# Side-chain swaps in a minibinder against an MPN domain protein

The target, an MPN domain-containing protein from Enterobacterales: MSCNSLAGHVASREQRIIQMALCLLEKRVRKNARQFKTSEDTKSWLLLELSSLEREVFMVLYLDNQHRLIEKEVIALGGINSTEVHPREILKASLRHNAAAVILAHNHPSGCAEPSQADRHITDKLKGSLSQLDVRVLDHLVVGGAEVMSFAERGWL

The starting minibinder, 94 residues long: SAEIESAAEDIKDFLRLAIMWAKDPKVKAGLQDVLANTDDYAASEEGVDRGIAALKKIKAMMKSLALRVFTIVVIHLFRSAKKANERERRARNQ

Co-folded model of the target and the binder:
């Protein structure tokens, strides 16, 4: 599934190569959960997954106590403002996955990785909500074109 | 070490994919040169810096967003190799 593109579109040669690269990275990332935080592997995976998307996608990576990836889920399509990203759904998914931590990620189709005020607002809101369950927000990664901006590296988390 | 060797093999896998993708002969030749020297580049912190510099020069010639993204992925893998070398250096100095 992750190595094959469907949905009524013929995958370009470029898309097929990107999918092969994602399969290689996914295998690597699953082997070393300690690097998943804001490691280069995590940024590489998110760049390949999100950089070429035409619409905004908000994704949550659910991690265990050792920061190994449990699962990734797309939470919202088309926007990330508070009305489109619902903390309750992320809280429910965190419990369902027995997550100890999360990494938040989304893309800007504009190609600019600079976070908006809405991005900062939802991050603060999720941090507050998830802390009620002892679930840590380790980072929020914003993908714009070939760039990845990390909230944690900026000292915002 | 096994960690450095693993990173080098991952780097080579991604470079082979990028070479398949690249159409510009200068870009393809540059990537092939990095591929041929990957083990040497990955073996030391200084070697990694040279590999990254080489990749950045090649990236500047690329017009494809996807190929540029792919090259940044390879750079990130080199940085993982640099961290592995740093850990080994620190372990030897204890």
């Amino acid at each position: 599934m992750s190595c094959n593109s469907l949905a009524g579109h013929v995958a370009s040669r470029e898309q097929r190569i990107i999918q092969m690269a994602l399969c290689l990275l996914e295998k690597r990332v699953r082997k070393n959960a300690r690097q998943f935080k804001t490691s280069e592997d995590t940024k590489s995976w998110l760049l390949l997954e999100l950089s070429s998307l035409e619409r905004e996608v908000f994704m949550v990576l659910y991690l265990d106590n050792q920061h190994r990836l449990i699962e990734k889920e797309v939470i919202a399509l088309g926007g990330i403002n508070s009305t489109e990203v619902h903390p309750r759904e992320i809280l429910k998914a965190s419990l369902r996955h027995n997550a100890a931590a999360v990494i938040l990620a989304h893309n800007h189709p504009s190609g600019c990785a600079e976070p908006s005020q809405a991005d900062r607002h939802i991050t603060d809101k999720l941090k507050g909500s998830l802390s009620q369950l002892d679930v840590r927000v380790l980072d929020h990664l914003v993908v714009g074109g070939a760039e990845v901006m990390s909230f944690a590296e900026r000292g915002w988390l | 070490s096994a960690e450095i060797e693993s990173a080098a093999e991952d780097i080579k896998d991604f470079l082979r994919l990028a070479i398949m993708w690249a159409k510009d002969p200068k870009v393809k030749a540059g990537l092939q040169d990095v591929l041929a020297n990957t083990d040497d580049y990955a073996a030391s912190e200084e070697g990694v810096d040279r590999g990254i510099a080489a990749l950045k020069k090649i990236k500047a010639m690329m017009k494809s967003l996807a190929l540029r993204v792919f090259t940044i992925v390879v750079i990130h893998l080199f940085r993982s190799a640099k961290k592995a070398n740093e850990r080994e250096r620190r372990a030897r100095n204890q």

The site was mostly helical. Target I17, I18, M20, A21, L24, L25, L47 and L48 formed a hydrophobic core, bordered by charged R13, E14, R28, E40 and K43 and by a loop carrying G145 and A146. The binder met it mainly with helix 1 (D10, F14, L17, W21) and helix 4 (L65, V69, F70, I72, V73, H76, L77, R79, K83).

All structures and effects on binding here were computed, not measured, and reflect a prediction model's judgment of the interface. Each swap was made on the best design so far, called the parent, and compared with it.

Trial 1. L77F made no appreciable difference to predicted binding. Binder L77, on helix 4, lay against target R28, and phenylalanine kept that contact while also reaching target L25. The added hydrophobic contact brought no clear benefit, so leucine stayed.

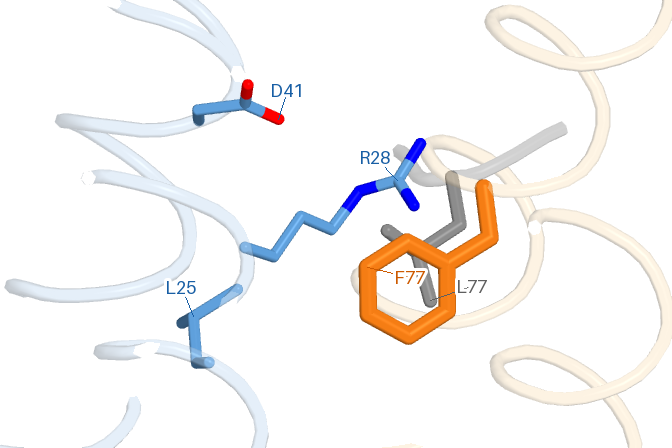
L77F beside target L25, R28 and D41, with the old side chain in gray, the new one in orange and target residues in blue. The close-ups each come from a single predicted structure, whose polar contacts are dashed; only those that persist from model to model count as bonds in the text.

Trial 2. H76F underperformed in silico and was dropped. The histidine on helix 4 rested against target E40, K43 and S44, whereas the phenylalanine variant could not be placed with confidence. A purely hydrophobic ring probably suited this polar patch poorly.

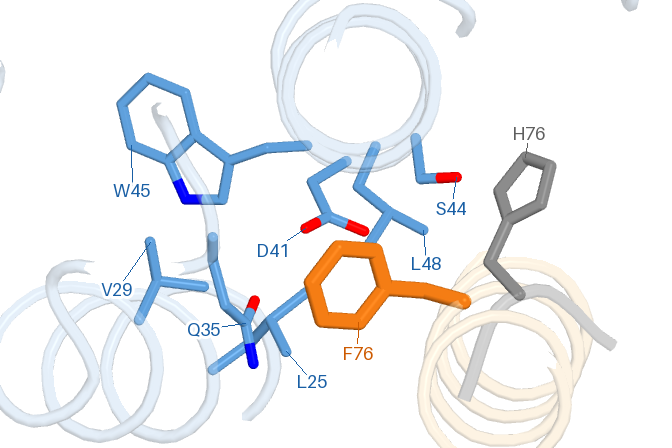
H76F with target residues including D41, S44, W45 and L48.

Trial 3. A7I was predicted to improve binding and became the parent. On helix 1, alanine had only grazed target R28, and isoleucine just brushed target R34, while binder W21 lost its contact with target E14. These contacts did not explain the gain.

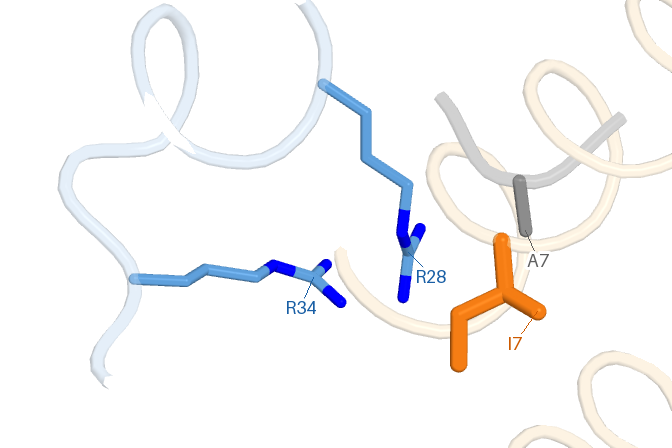
A7I with target R28 and R34.

Trial 4. I72F was far less likely to bind, by the model, and was rejected. Binder I72, on helix 4, leaned on target L47, but with phenylalanine no reliable complex emerged. The rigid ring may have been too bulky for that space.

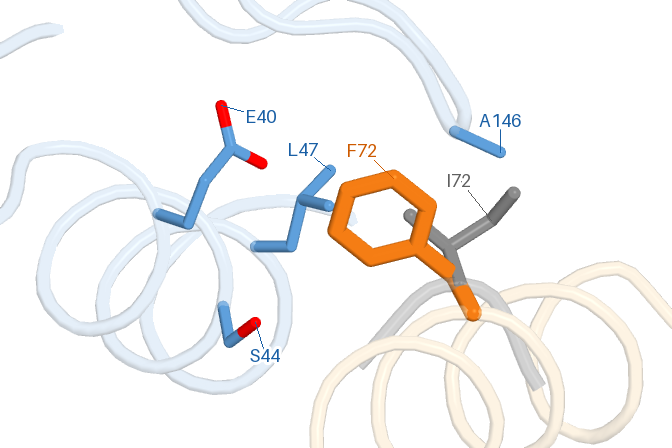
I72F with target E40, S44, L47 and A146.

Trial 5. L17F was predicted to impair binding severely, so the parent stood. The leucine on helix 1 had nestled against target M20 and A21, and the swap left the binding mode uncertain. Both side chains are hydrophobic, which suggested a problem of size or shape.

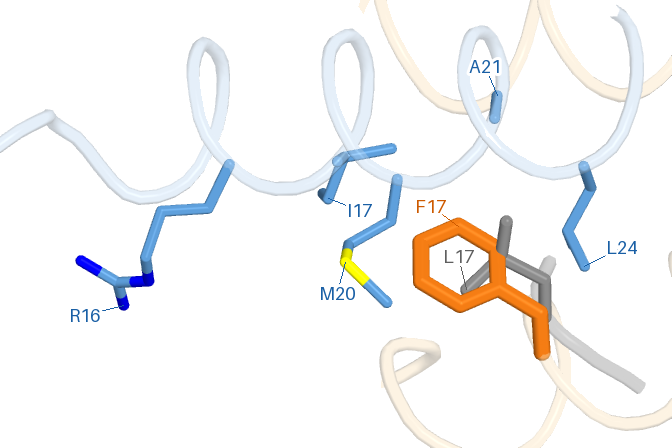
L17F with target R16, I17, M20, A21 and L24.

Trial 6. K83R came out about level with the parent in silico and was not kept. Arginine preserved the lysine's salt bridge from helix 4 to target E40. Binder R79 also gained a salt bridge to E40, and binder M20 a backbone hydrogen bond to target R13, without evident benefit. Either positive side chain seemed to serve.

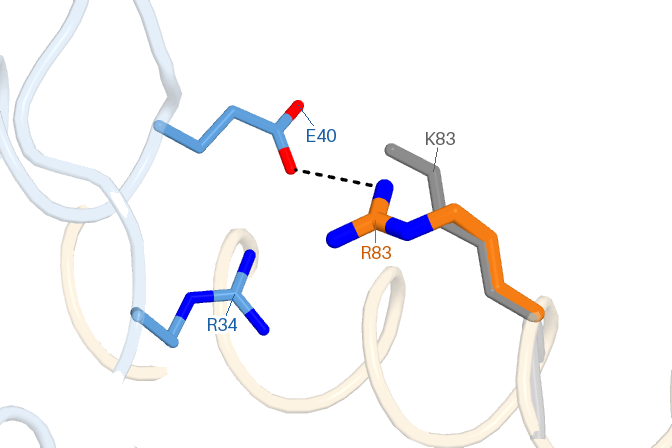
K83R with target R34 and E40, the old binder superposed on the new pose.

Trial 7. H76M made binding less likely, by the model, and histidine was retained. In this parent, binder H76 touched target E40 and K43 and hydrogen-bonded to target S44. The methionine variant had no dependable placement. With both a ring and a flexible chain faring worse, histidine's polarity plausibly mattered here.

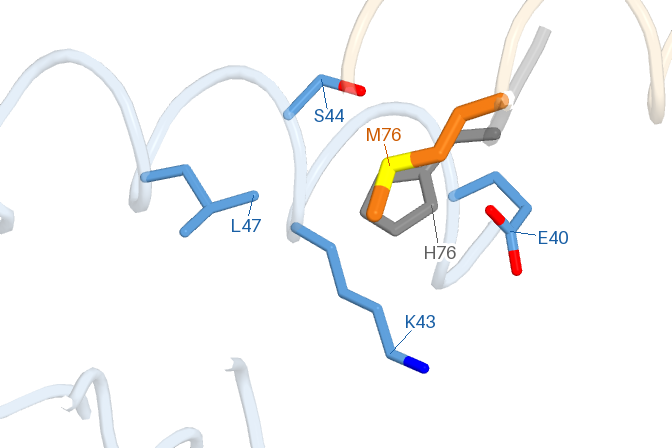
H76M with target E40, K43, S44 and L47.

Trial 8. V73N underperformed the parent in silico and was set aside. The valine, on helix 4, fitted against target S44 and L48, and asparagine left the model unsure of the complex. Burying an amide beside a leucine likely cost hydration while giving up hydrophobic packing.

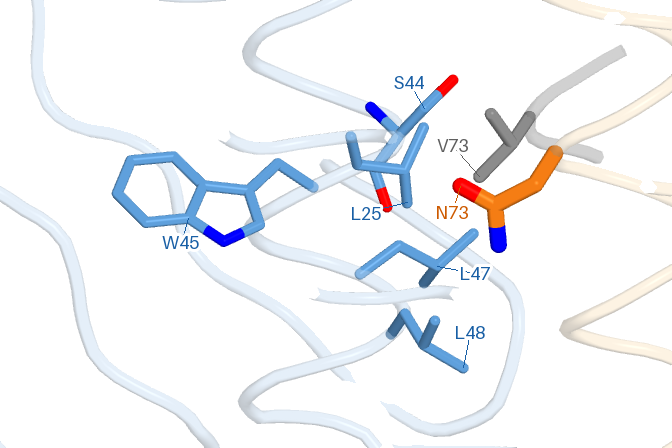
V73N with target L25, S44, W45, L47 and L48.

Trial 9. I72Q outperformed the parent by a wide margin in silico and was carried forward. Glutamine lay against target L47, as isoleucine had. Binder K59 gained a hydrogen bond to the backbone of target A146, binder L65 lost contact with A146, and binder R79 came near the like-charged target K43. Set beside I72F, this suggested that the position suited a flexible, polar side chain, though the gain may have come partly through K59.

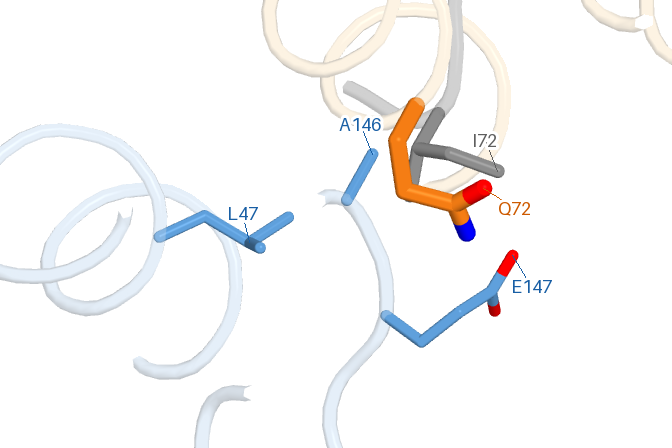
I72Q with target L47, A146 and E147.

Trial 10. A66L sharply impaired predicted binding and was discarded. Binder A66, early in helix 4, sat against target E14, I17 and I18 and made a backbone hydrogen bond to E14. Leucine still touched E14 and I18 but lost I17 and that bond. New contacts from binder L17, W21 and L65 did not compensate, nor did relief of the like-charge pairings at binder K23 and R79. The larger side chain probably kept the helix from seating closely.

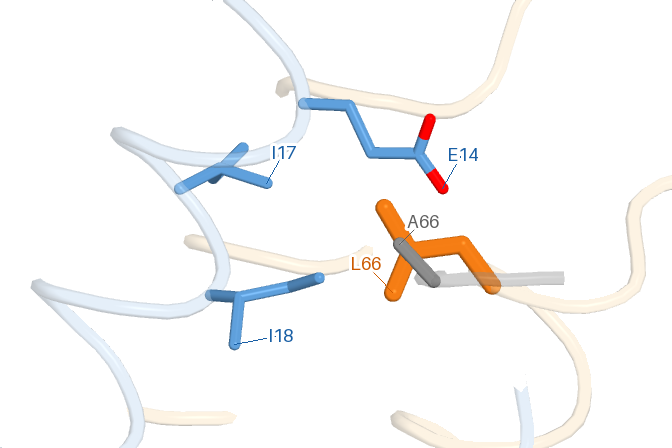
A66L with target E14, I17 and I18.

Trial 11. V69R was much less likely to bind, by the model, and the parent was unchanged. On helix 4, valine had contacted target I18, L47, L48 and A146. Arginine kept L47 and A146 and hydrogen-bonded to the backbone of target S51 and G145, but gave up I18 and L48. Binder A66 also stopped packing against target E14, and binder D13 against target L24. The new polar bonds apparently could not replace the fit in the hydrophobic core.

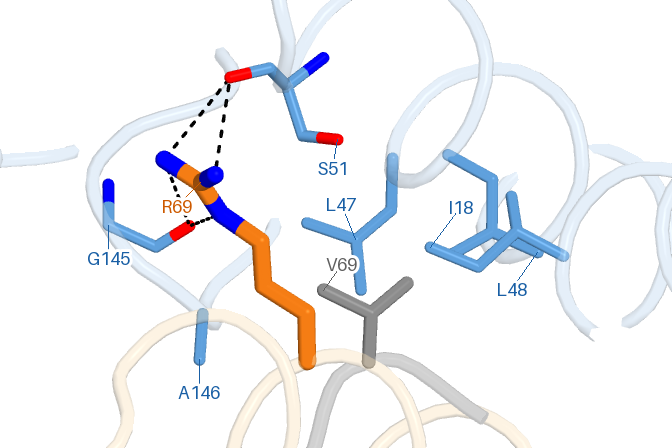
V69R with target I18, L47, L48, S51, G145 and A146.

Trial 12. V69L was predicted to impair binding, so valine stayed. Leucine retained target I18, L47 and A146 but traded target L48 for S51. Both longer replacements thus lost L48, which suggested that valine's compact, branched shape mattered along with its hydrophobicity.

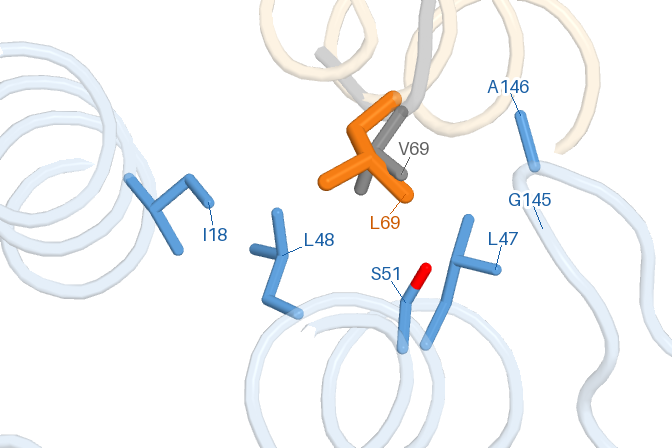
V69L with target I18, L47, L48, S51, G145 and A146.

Trial 13. K23E outperformed the parent in silico and replaced it. Binder K23, in the loop after helix 1, had put a positive charge against target R13. Glutamate kept the contact and formed a salt bridge, although binder D13 lost touch with target L24. Turning repulsion into attraction was the likely source of the gain.

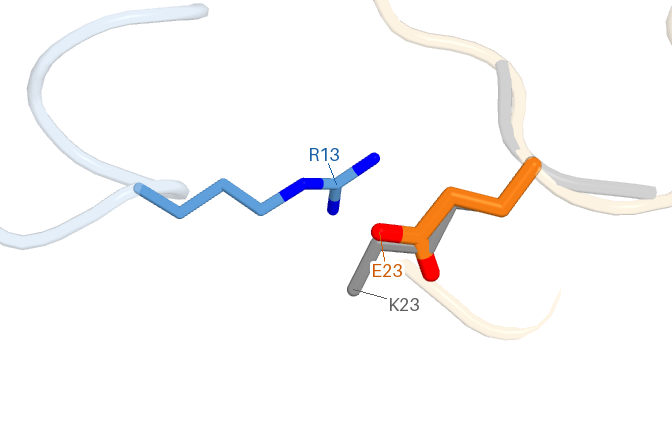
K23E with target R13.

Trial 14. K59A lowered the modelled likelihood of binding and was not adopted. From helix 3, the lysine had hydrogen-bonded to the backbone of target A146 and formed a salt bridge with target E147. Alanine made no consistent contact. A new hydrogen bond from binder S6 to target K31 and the return of binder D13 to target L24 apparently fell short of replacing that anchor.

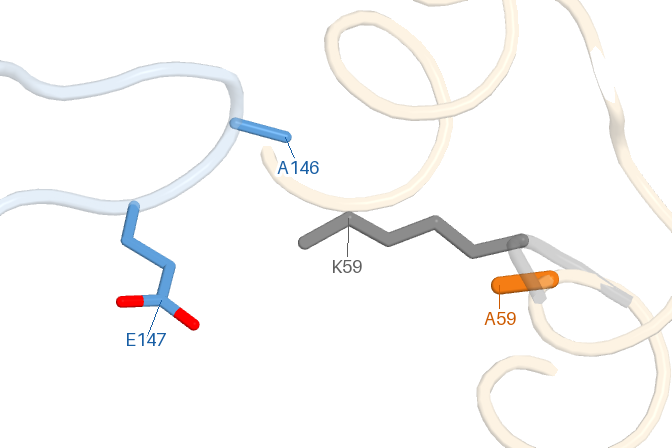
K59A with target A146 and E147.

Trial 15. F70W left predicted binding essentially unchanged, and phenylalanine was kept. Binder F70, on helix 4, covered target I17 and A21, and tryptophan extended that footprint to target M20 and L24. There seemed to be room for a larger ring, but no clear reward for it.

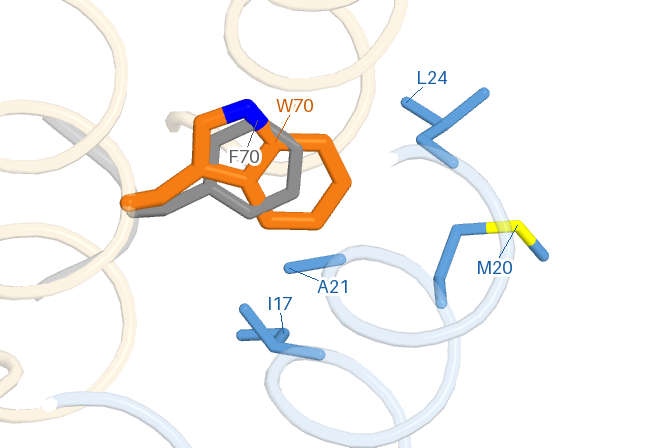
F70W with target I17, M20, A21 and L24.

Trial 16. S64K underperformed in silico, and serine remained. Binder S64, in the loop before helix 4, hydrogen-bonded to target E14, which lysine scarcely reached despite its complementary charge. Binder L65 also lost its backbone hydrogen bond to E14, and binder L67 its contact with target I17. The short serine probably helped hold the start of the helix against that glutamate.

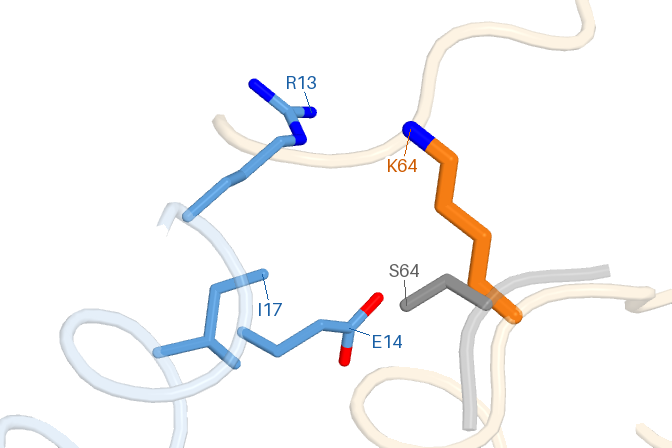
S64K with target R13, E14 and I17.

The best design carried A7I/K23E/I72Q, far outperformed the start in silico and had a confidently predicted interface: SAEIESIAEDIKDFLRLAIMWAEDPKVKAGLQDVLANTDDYAASEEGVDRGIAALKKIKAMMKSLALRVFTQVVIHLFRSAKKANERERRARNQ

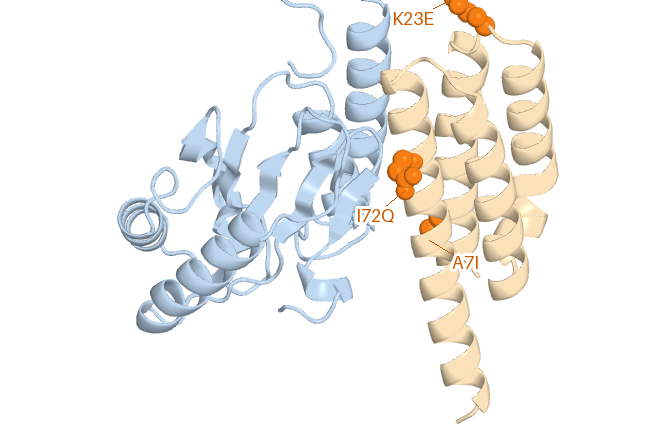
The whole final complex, with the target in pale blue, the binder in pale orange and the side chains changed by A7I/K23E/I72Q as orange spheres.

The predictions favored a binder that covered the target's hydrophobic core with closely fitted side chains: leucine at binder position 17, valine at 69 and 73, and an aromatic ring at 70. Binder F14 and W21 also lay on this surface, and binder D10 paired with target R28 and K31, but none of the three was varied. Isoleucine was preferred to alanine at binder position 7, for no evident reason.

Around the core, the predictions favored matched polarity. Binder E23 faced target R13, binder K59 reached target A146 and E147, and lysine or arginine at binder position 83 met target E40. Helix 4 did best with glutamine at 72 and histidine at 76, and with the small binder residues S64 and A66 near its start, against target E14.

Extra bulk was tolerated at binder positions 70 and 77. The changes to avoid, by the model, were larger side chains at 17, 64, 66 and 69, phenylalanine at 72, an amide at 73, hydrophobic replacements at 76, and loss of the lysine at 59.